Scientist: How does a small protein grip a site where exposed greasy side chains sit beside backbone and hydroxyl groups that need polar partners? The target is a phage transcriptional regulator of the ArpU family: MYDLGLIPDYYETARKAKQFLNHNFQHYLNLCGMHRNQLSSPQLSPAPGSTYQNGVEKSVIAEAQDDIDIAEPARRAVSAIYRAMENCTDTMLKPYRRILLGTFIEGKTIPQLSLEIHLSEKSISTKKNDALCEFADRLEFWKRVYKCPEISNLIVRKN

Our starting design is an 87-residue helical minibinder: SSAAERQVRRILRDVRAFGARKKMDSEDLVQFFSKRGILSQEALVDLLSQVSKAAQREFIDALRAAASGDPEVTEFIDDLSGALARR

Predicted complex (target, then binder):
Amino acid sequence: MYDLGLIPDYYETARKAKQFLNHNFQHYLNLCGMHRNQLSSPQLSPAPGSTYQNGVEKSVIAEAQDDIDIAEPARRAVSAIYRAMENCTDTMLKPYRRILLGTFIEGKTIPQLSLEIHLSEKSISTKKNDALCEFADRLEFWKRVYKCPEISNLIVRKN
Amino acid sequence: SSAAERQVRRILRDVRAFGARKKMDSEDLVQFFSKRGILSQEALVDLLSQVSKAAQREFIDALRAAASGDPEVTEFIDDLSGALARR
Repeated sequence: MYDLGLIPDYYETARKAKQFLNHNFQHYLNLCGMHRNQLSSPQLSPAPGSTYQNGVEKSVIAEAQDDIDIAEPARRAVSAIYRAMENCTDTMLKPYRRILLGTFIEGKTIPQLSLEIHLSEKSISTKKNDALCEFADRLEFWKRVYKCPEISNLIVRKN
Repeated sequence: SSAAERQVRRILRDVRAFGARKKMDSEDLVQFFSKRGILSQEALVDLLSQVSKAAQREFIDALRAAASGDPEVTEFIDDLSGALARR
């Protein structure tokens, strides 16, 4: 059970979430044959219980699936991670969804986001940390929705 | 454009009216612009870019006068001013 009384370590949680999005998320994408740019379209966005495939890839995956389905856990993890980013706050002062998707799906740099969102690079950097902490919270919900118990808890607690 | 000028003048009047009653904190700022259909910094910059530099400065000055000492509000106004200066 999640302990609602514990106080998160802000900077360590943000760092852990950033590392997770750069490394584990990439690993899951590799395992299920996806690229980050395929997630920027609503038609390509994973949904609960669905998979993205084309006809040729479906044929190859079906043949491998006769033995084991090594891509399915990775696909669920990708879905949970994307939905957690998409579910983040996106208001005038808290453009967290925009920053997360821009950074980790679209590959944009802080200077690029600064020009697009019209916030200073310092403001983007600070808000990115806030966004990563919110992502860590929302991932706890979405990993349950997509049944991804293998995704570790990114929330770091103060001792 | 004349539509953008009219819209900016209306919002400017409302900023001053708000500031006459209380100082705008972060929640006030979001609600104030949301009620007027402005949901992002990009939308506000796009609107203000359609009016003169003098009108932009007048708008920024009015926001600063109405703002609380809330760092988030101060940062927002500074960022807005910087974005307009780059255009």

Colleague: In the starting model, binder Leu29, Val30, Phe33, Leu44, Glu72 and Phe76 gather around Met92 and Leu93 on one target loop. Binder helices 3 and 5 also meet another, carrying His118, Leu119 and Ser120. All structures and binding changes here are computed, with no measurement to confirm them.

Scientist: Each trial mutates the incumbent, our best binder so far. Take Arg87 to His, at the tail, where arginine grazes target His118. Is it worth keeping?

Colleague: Not especially; predicted binding barely changes, so Arg87 stays. Histidine makes the same glancing contact and apparently adds nothing.

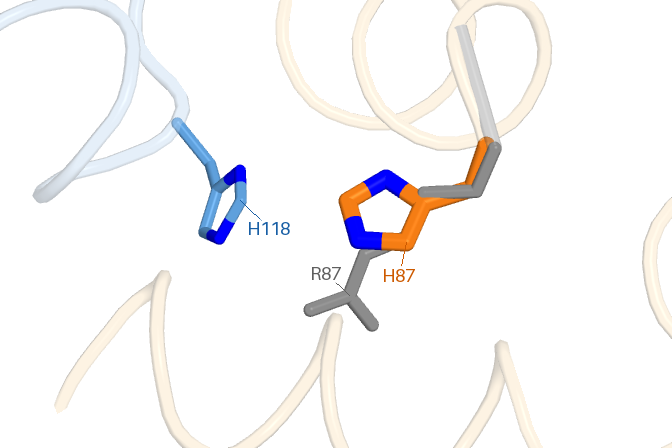
Arg87 to His beside target His118, with the old side chain gray, the new one orange and the target blue. Each close-up shows one of several predicted models, with close polar atoms joined by dashes; the discussion ignores those that don't recur across predictions.

Scientist: Binder Leu39, in a loop, brushes target Thr91 and Met92. Does Leu39 to Ile make the association less stable?

Colleague: No, modelled stability is about the same, and the incumbent stands. Ile39 forms a backbone-to-backbone hydrogen bond with target Met92, while binder Leu44 loses its packing there. The changes may cancel.

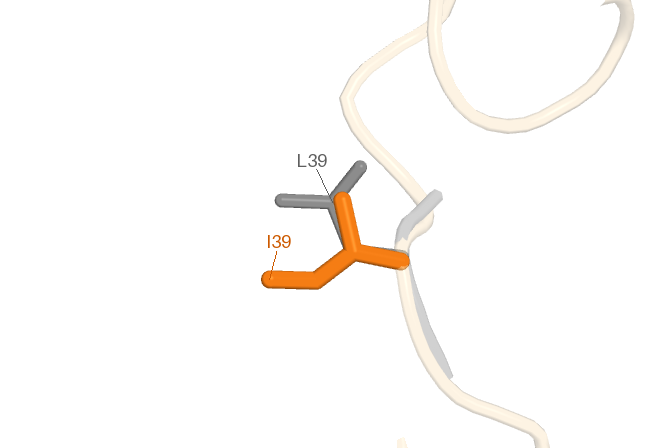
Leu39 to Ile, with no target residue near enough to draw.

Scientist: Arg86, on binder helix 5, just reaches target Ser114 and Leu115. Does Arg86 to Ser favour binding or disfavour it?

Colleague: Neither, the prediction suggests, so Arg86 remains. Serine makes no lasting contact, and binder Glu75 stops packing against target Ser123. Those contacts probably contribute little.

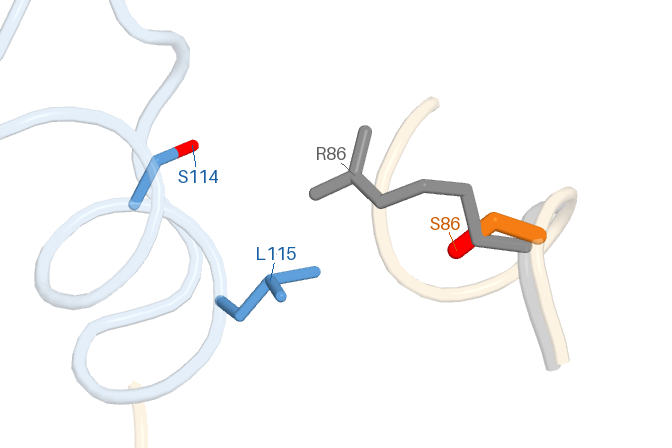
Arg86 to Ser, with target Ser114 and Leu115.

Scientist: Ala83, on the same helix, rests against target His118. With Ala83 to His, is binding tightened or loosened?

Colleague: Greatly loosened, by prediction, so we keep alanine. No reliable bound arrangement emerges, and I can only infer that the ring crowds a space suited to a methyl group.

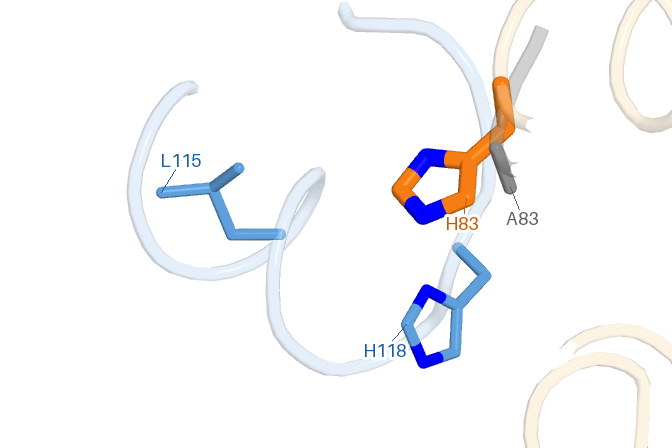
Ala83 to His, with target Leu115 and His118.

Scientist: Suppose we combine Leu39 to Arg, at the edge of target Thr91 and Met92, with Ala83 to Arg, against target His118. Is that pair worth adopting?

Colleague: No, computed binding declines sharply, and the binder cannot be placed with confidence. Crowding at 83 would fit the histidine result, but this trial cannot separate the mutations.

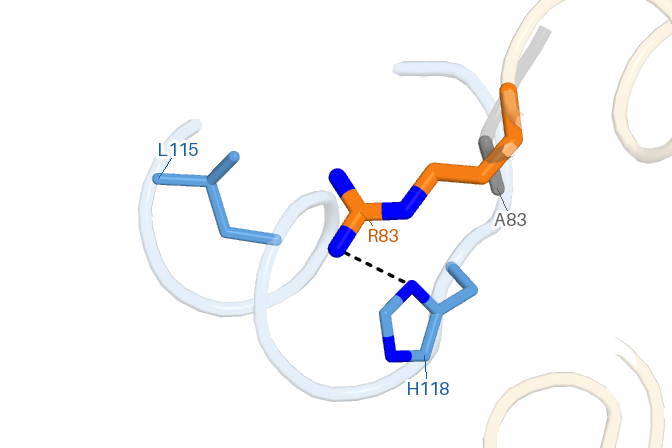
Ala83 to Arg, with target Leu115 and His118.

Scientist: Gln41, on binder helix 3, lies against target His118 and Leu119 and hydrogen-bonds to the His118 backbone. Does Gln41 to Lys destabilise the association?

Colleague: Yes, it is predicted to be far less stable, so glutamine stays. The bound geometry becomes uncertain. A charged amine is probably a poor substitute for a neutral amide held close against the target backbone.

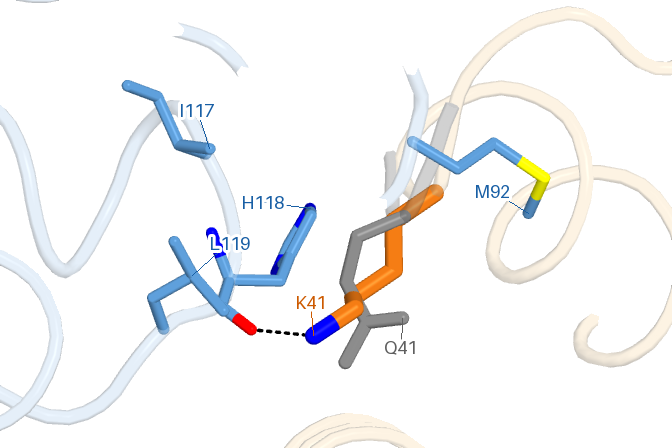
Gln41 to Lys, with target Met92, Ile117, His118 and Leu119.

Scientist: Ser26, on binder helix 2, skims target Leu93, as Leu39 does target Thr91 and Met92. Does Ser26 to Gly with Leu39 to Asn favour binding or disfavour it?

Colleague: The pair favours it in the prediction, and this becomes the incumbent. Both new residues keep the same marginal contacts, so the interface doesn't explain the gain, and neither mutation alone earns the credit.

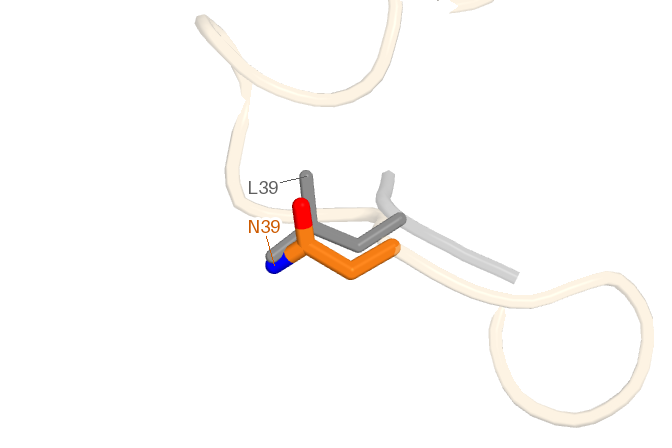
Leu39 to Asn, with no target residue near enough to draw.

Scientist: Asp79, on binder helix 5, sits against target Leu119 and Ser120, hydrogen-bonding to Ser120's backbone and side chain and to Ser123. Does Asp79 to Gly tighten or loosen binding?

Colleague: It loosens modelled binding severely, so Asp79 is retained. Glycine only grazes target His118, although binder Glu72 gains a salt bridge to target Lys127. That apparently cannot replace the carboxylate's hydrogen bonds, and glycine may also weaken the helix.

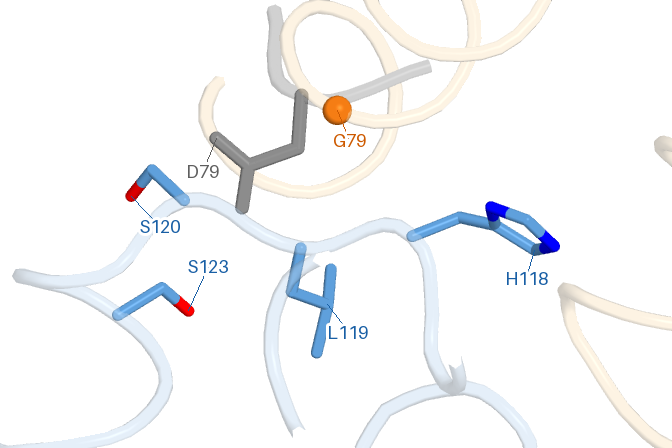
Asp79 to Gly, with target His118, Leu119, Ser120 and Ser123.

Scientist: Back at the glutamine that bonds to target His118's backbone, would Gln41 to Asp be worth keeping?

Colleague: No, predicted binding falls steeply, with no trustworthy complex to inspect. Aspartate is shorter and its side chain cannot donate a hydrogen bond, so it probably fails to reproduce glutamine's fit.

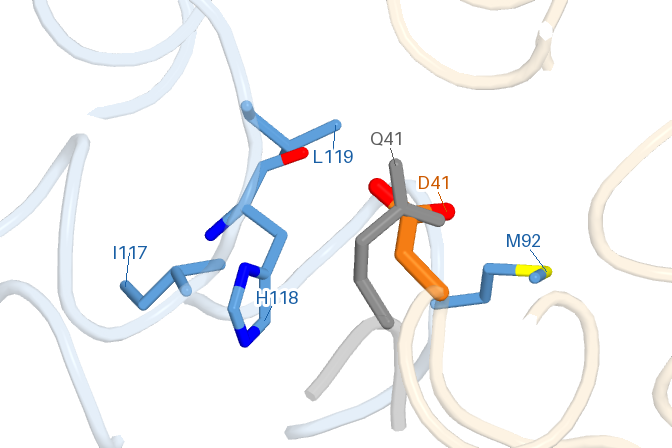
Gln41 to Asp, with target Met92, Ile117, His118 and Leu119.

Scientist: The incumbent's Asn39 lightly contacts target Thr91 and Met92. Does Asn39 to Arg make the complex less stable?

Colleague: No, computed stability is much the same, and Asn39 stays. Arginine remains just as peripheral. That points to Arg83 as the likelier problem in the earlier arginine pair, although the background now includes Gly26.

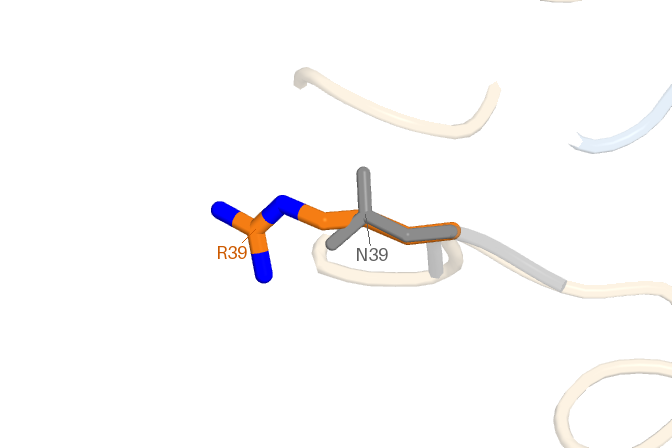
Asn39 to Arg, with no target residue near enough to draw.

Scientist: Val30, on binder helix 2, nestles against target Thr91 and Leu93. Does Val30 to Ser help binding or hinder it?

Colleague: Seemingly neither, in the model, so valine remains. Serine only brushes target Thr91, Met92 and Leu93. The contacts don't show why the lost packing is tolerated.

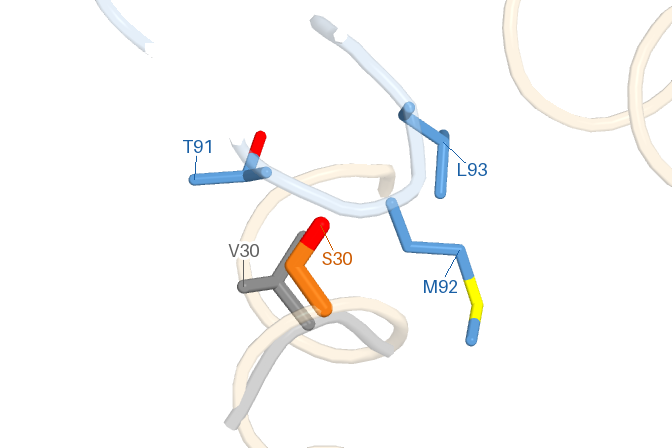
Val30 to Ser, with target Thr91, Met92 and Leu93.

Scientist: Glu42, on binder helix 3, lies along target Glu116, Ile117 and His118, while Glu72, on helix 5, meets target Leu93. With Glu42 to His and Glu72 to Asp, is binding tighter or looser?

Colleague: Looser, by the look of the prediction, so both glutamates stay. His42 packs only against target His118, and the shorter Asp72 scarcely reaches Leu93. Either loss could be responsible.

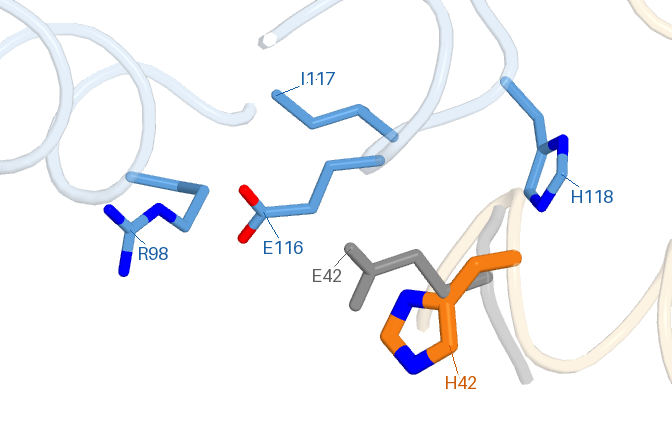
Glu42 to His, with target Arg98, Glu116, Ile117 and His118.

Scientist: Phe76, on binder helix 5, presses against target Met92 and Leu93. Would Phe76 to Asn be worth adopting?

Colleague: Yes, predicted binding improves, and Asn76 joins the incumbent. It keeps the packing with target Leu93 but gives up Met92. Perhaps the ring is too bulky to let that loop settle comfortably.

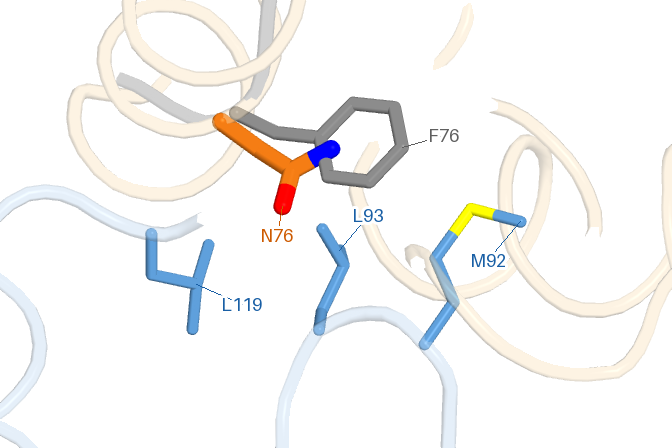
Phe76 to Asn, with target Met92, Leu93 and Leu119.

Scientist: Ile11, on binder helix 1, has no steady target contact, whereas Gln41 still engages target His118 and Leu119. Does Ile11 to Leu with Gln41 to Leu make the association less stable?

Colleague: Yes, far less stable by computation, and neither is kept. No dependable placement emerges. Leucine's side chain cannot hydrogen-bond, so losing the amide would fit the lysine and aspartate results, though Leu11 may contribute.

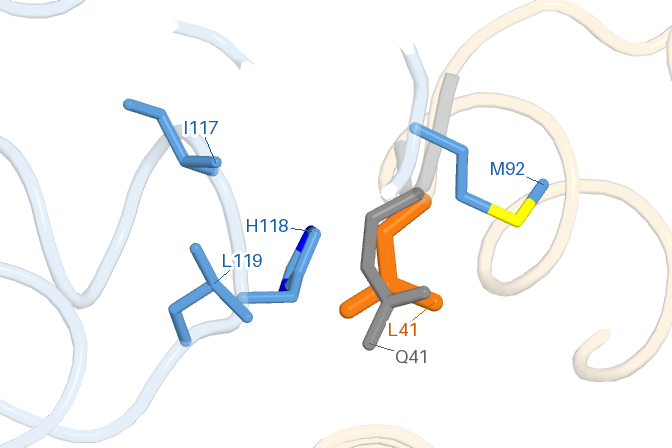
Gln41 to Leu, with target Met92, Ile117, His118 and Leu119.

Scientist: In this incumbent, Arg87 hydrogen-bonds to target His118. Does Arg87 to Leu favour binding or disfavour it?

Colleague: It is predicted to favour it, so Leu87 is carried forward. Leucine has no persistent target contact, which leaves the gain unexplained. Simply removing the charge seems insufficient, since histidine makes little difference in the starting design.

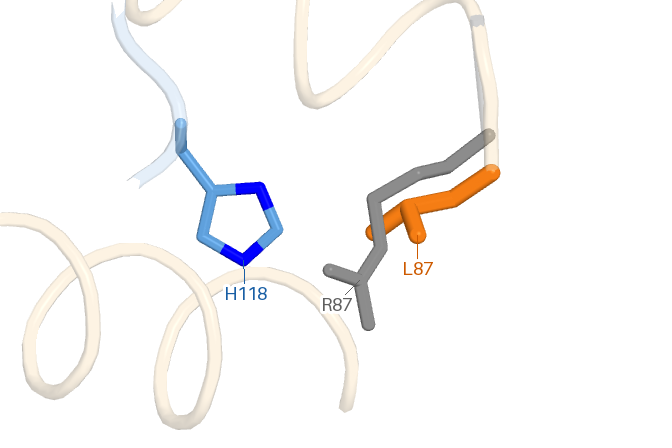
Arg87 to Leu, with target His118.

Scientist: Binder Asn76 now leans on target Leu93. With the reversal, Asn76 to Phe, is binding tightened or loosened?

Colleague: Loosened, according to the model, so Asn76 holds. Phenylalanine again covers target Met92 and Leu93, and binder Ile38 gains packing against Met92. This agrees with the forward mutation and suggests that more contact need not mean a better fit.

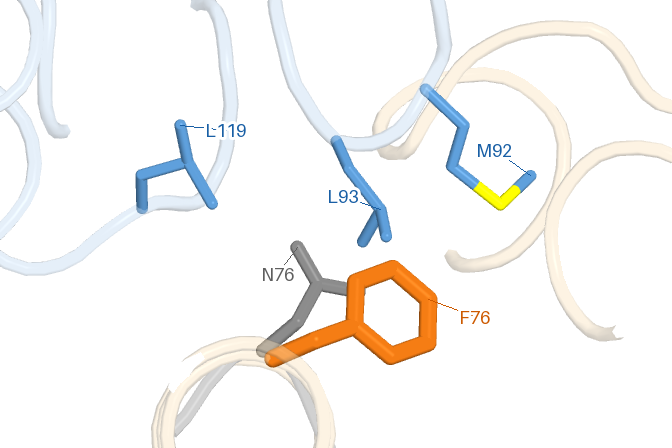
Asn76 to Phe, with target Met92, Leu93 and Leu119.

Scientist: Binder Val30 still sits against target Thr91 and Leu93. Is Val30 to Ala worth keeping?

Colleague: No, expected binding declines, so valine stays. Alanine makes only faint contact with target Leu93. Lost packing cannot be the whole explanation, given serine's result; perhaps a hydroxyl compensates in a way alanine cannot.

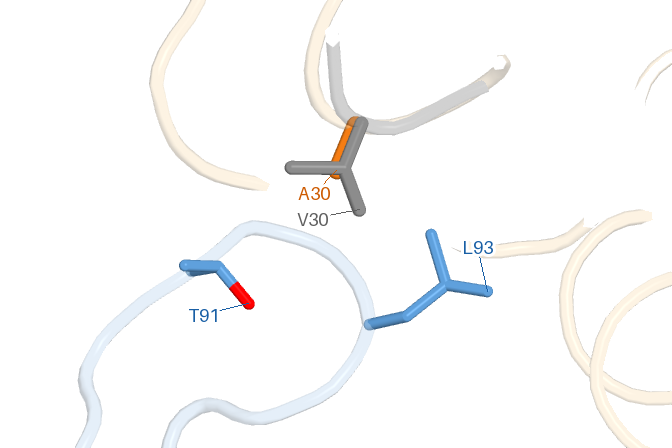
Val30 to Ala, with target Thr91 and Leu93.

Scientist: Which design ranks best overall?

Colleague: The one carrying Ser26 to Gly, Leu39 to Asn, Phe76 to Asn and Arg87 to Leu. Its predicted binding is far better than the start's, and its interface is modelled with confidence: SSAAERQVRRILRDVRAFGARKKMDGEDLVQFFSKRGINSQEALVDLLSQVSKAAQREFIDALRAAASGDPEVTENIDDLSGALARL

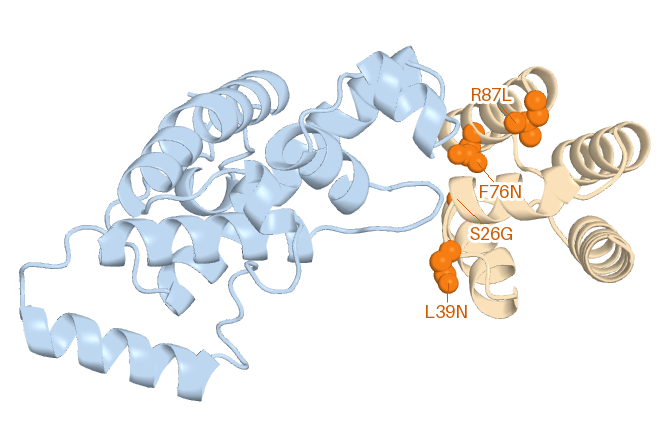
The final complex, with the target pale blue, the binder pale orange and side chains that differ from the start as orange spheres.

Scientist: So what does this target want from a binder?

Colleague: Around target His118 to Ser123, the predictions favour precise polar partners: an amide at binder 41 for the His118 backbone, and a carboxylate at 79 for Ser120 and Ser123. They also favour a small residue at 83. Binder Val45 and Glu75 add contacts there, and Glu42 forms a salt bridge with target Arg98 in the final model.

Around target Met92 and Leu93, the favoured design keeps nonpolar Leu29, Phe33 and Leu44, though no trial varies them. Valine or serine is preferred over alanine at binder 30, and asparagine over phenylalanine at 76. Peripheral position 39 tolerates variety, and leucine is favoured at 87 for unclear reasons.

The predictions argue against replacing Gln41, stripping away Asp79's side chain, putting bulk at 83, or exchanging Glu42 and Glu72 together for histidine and aspartate.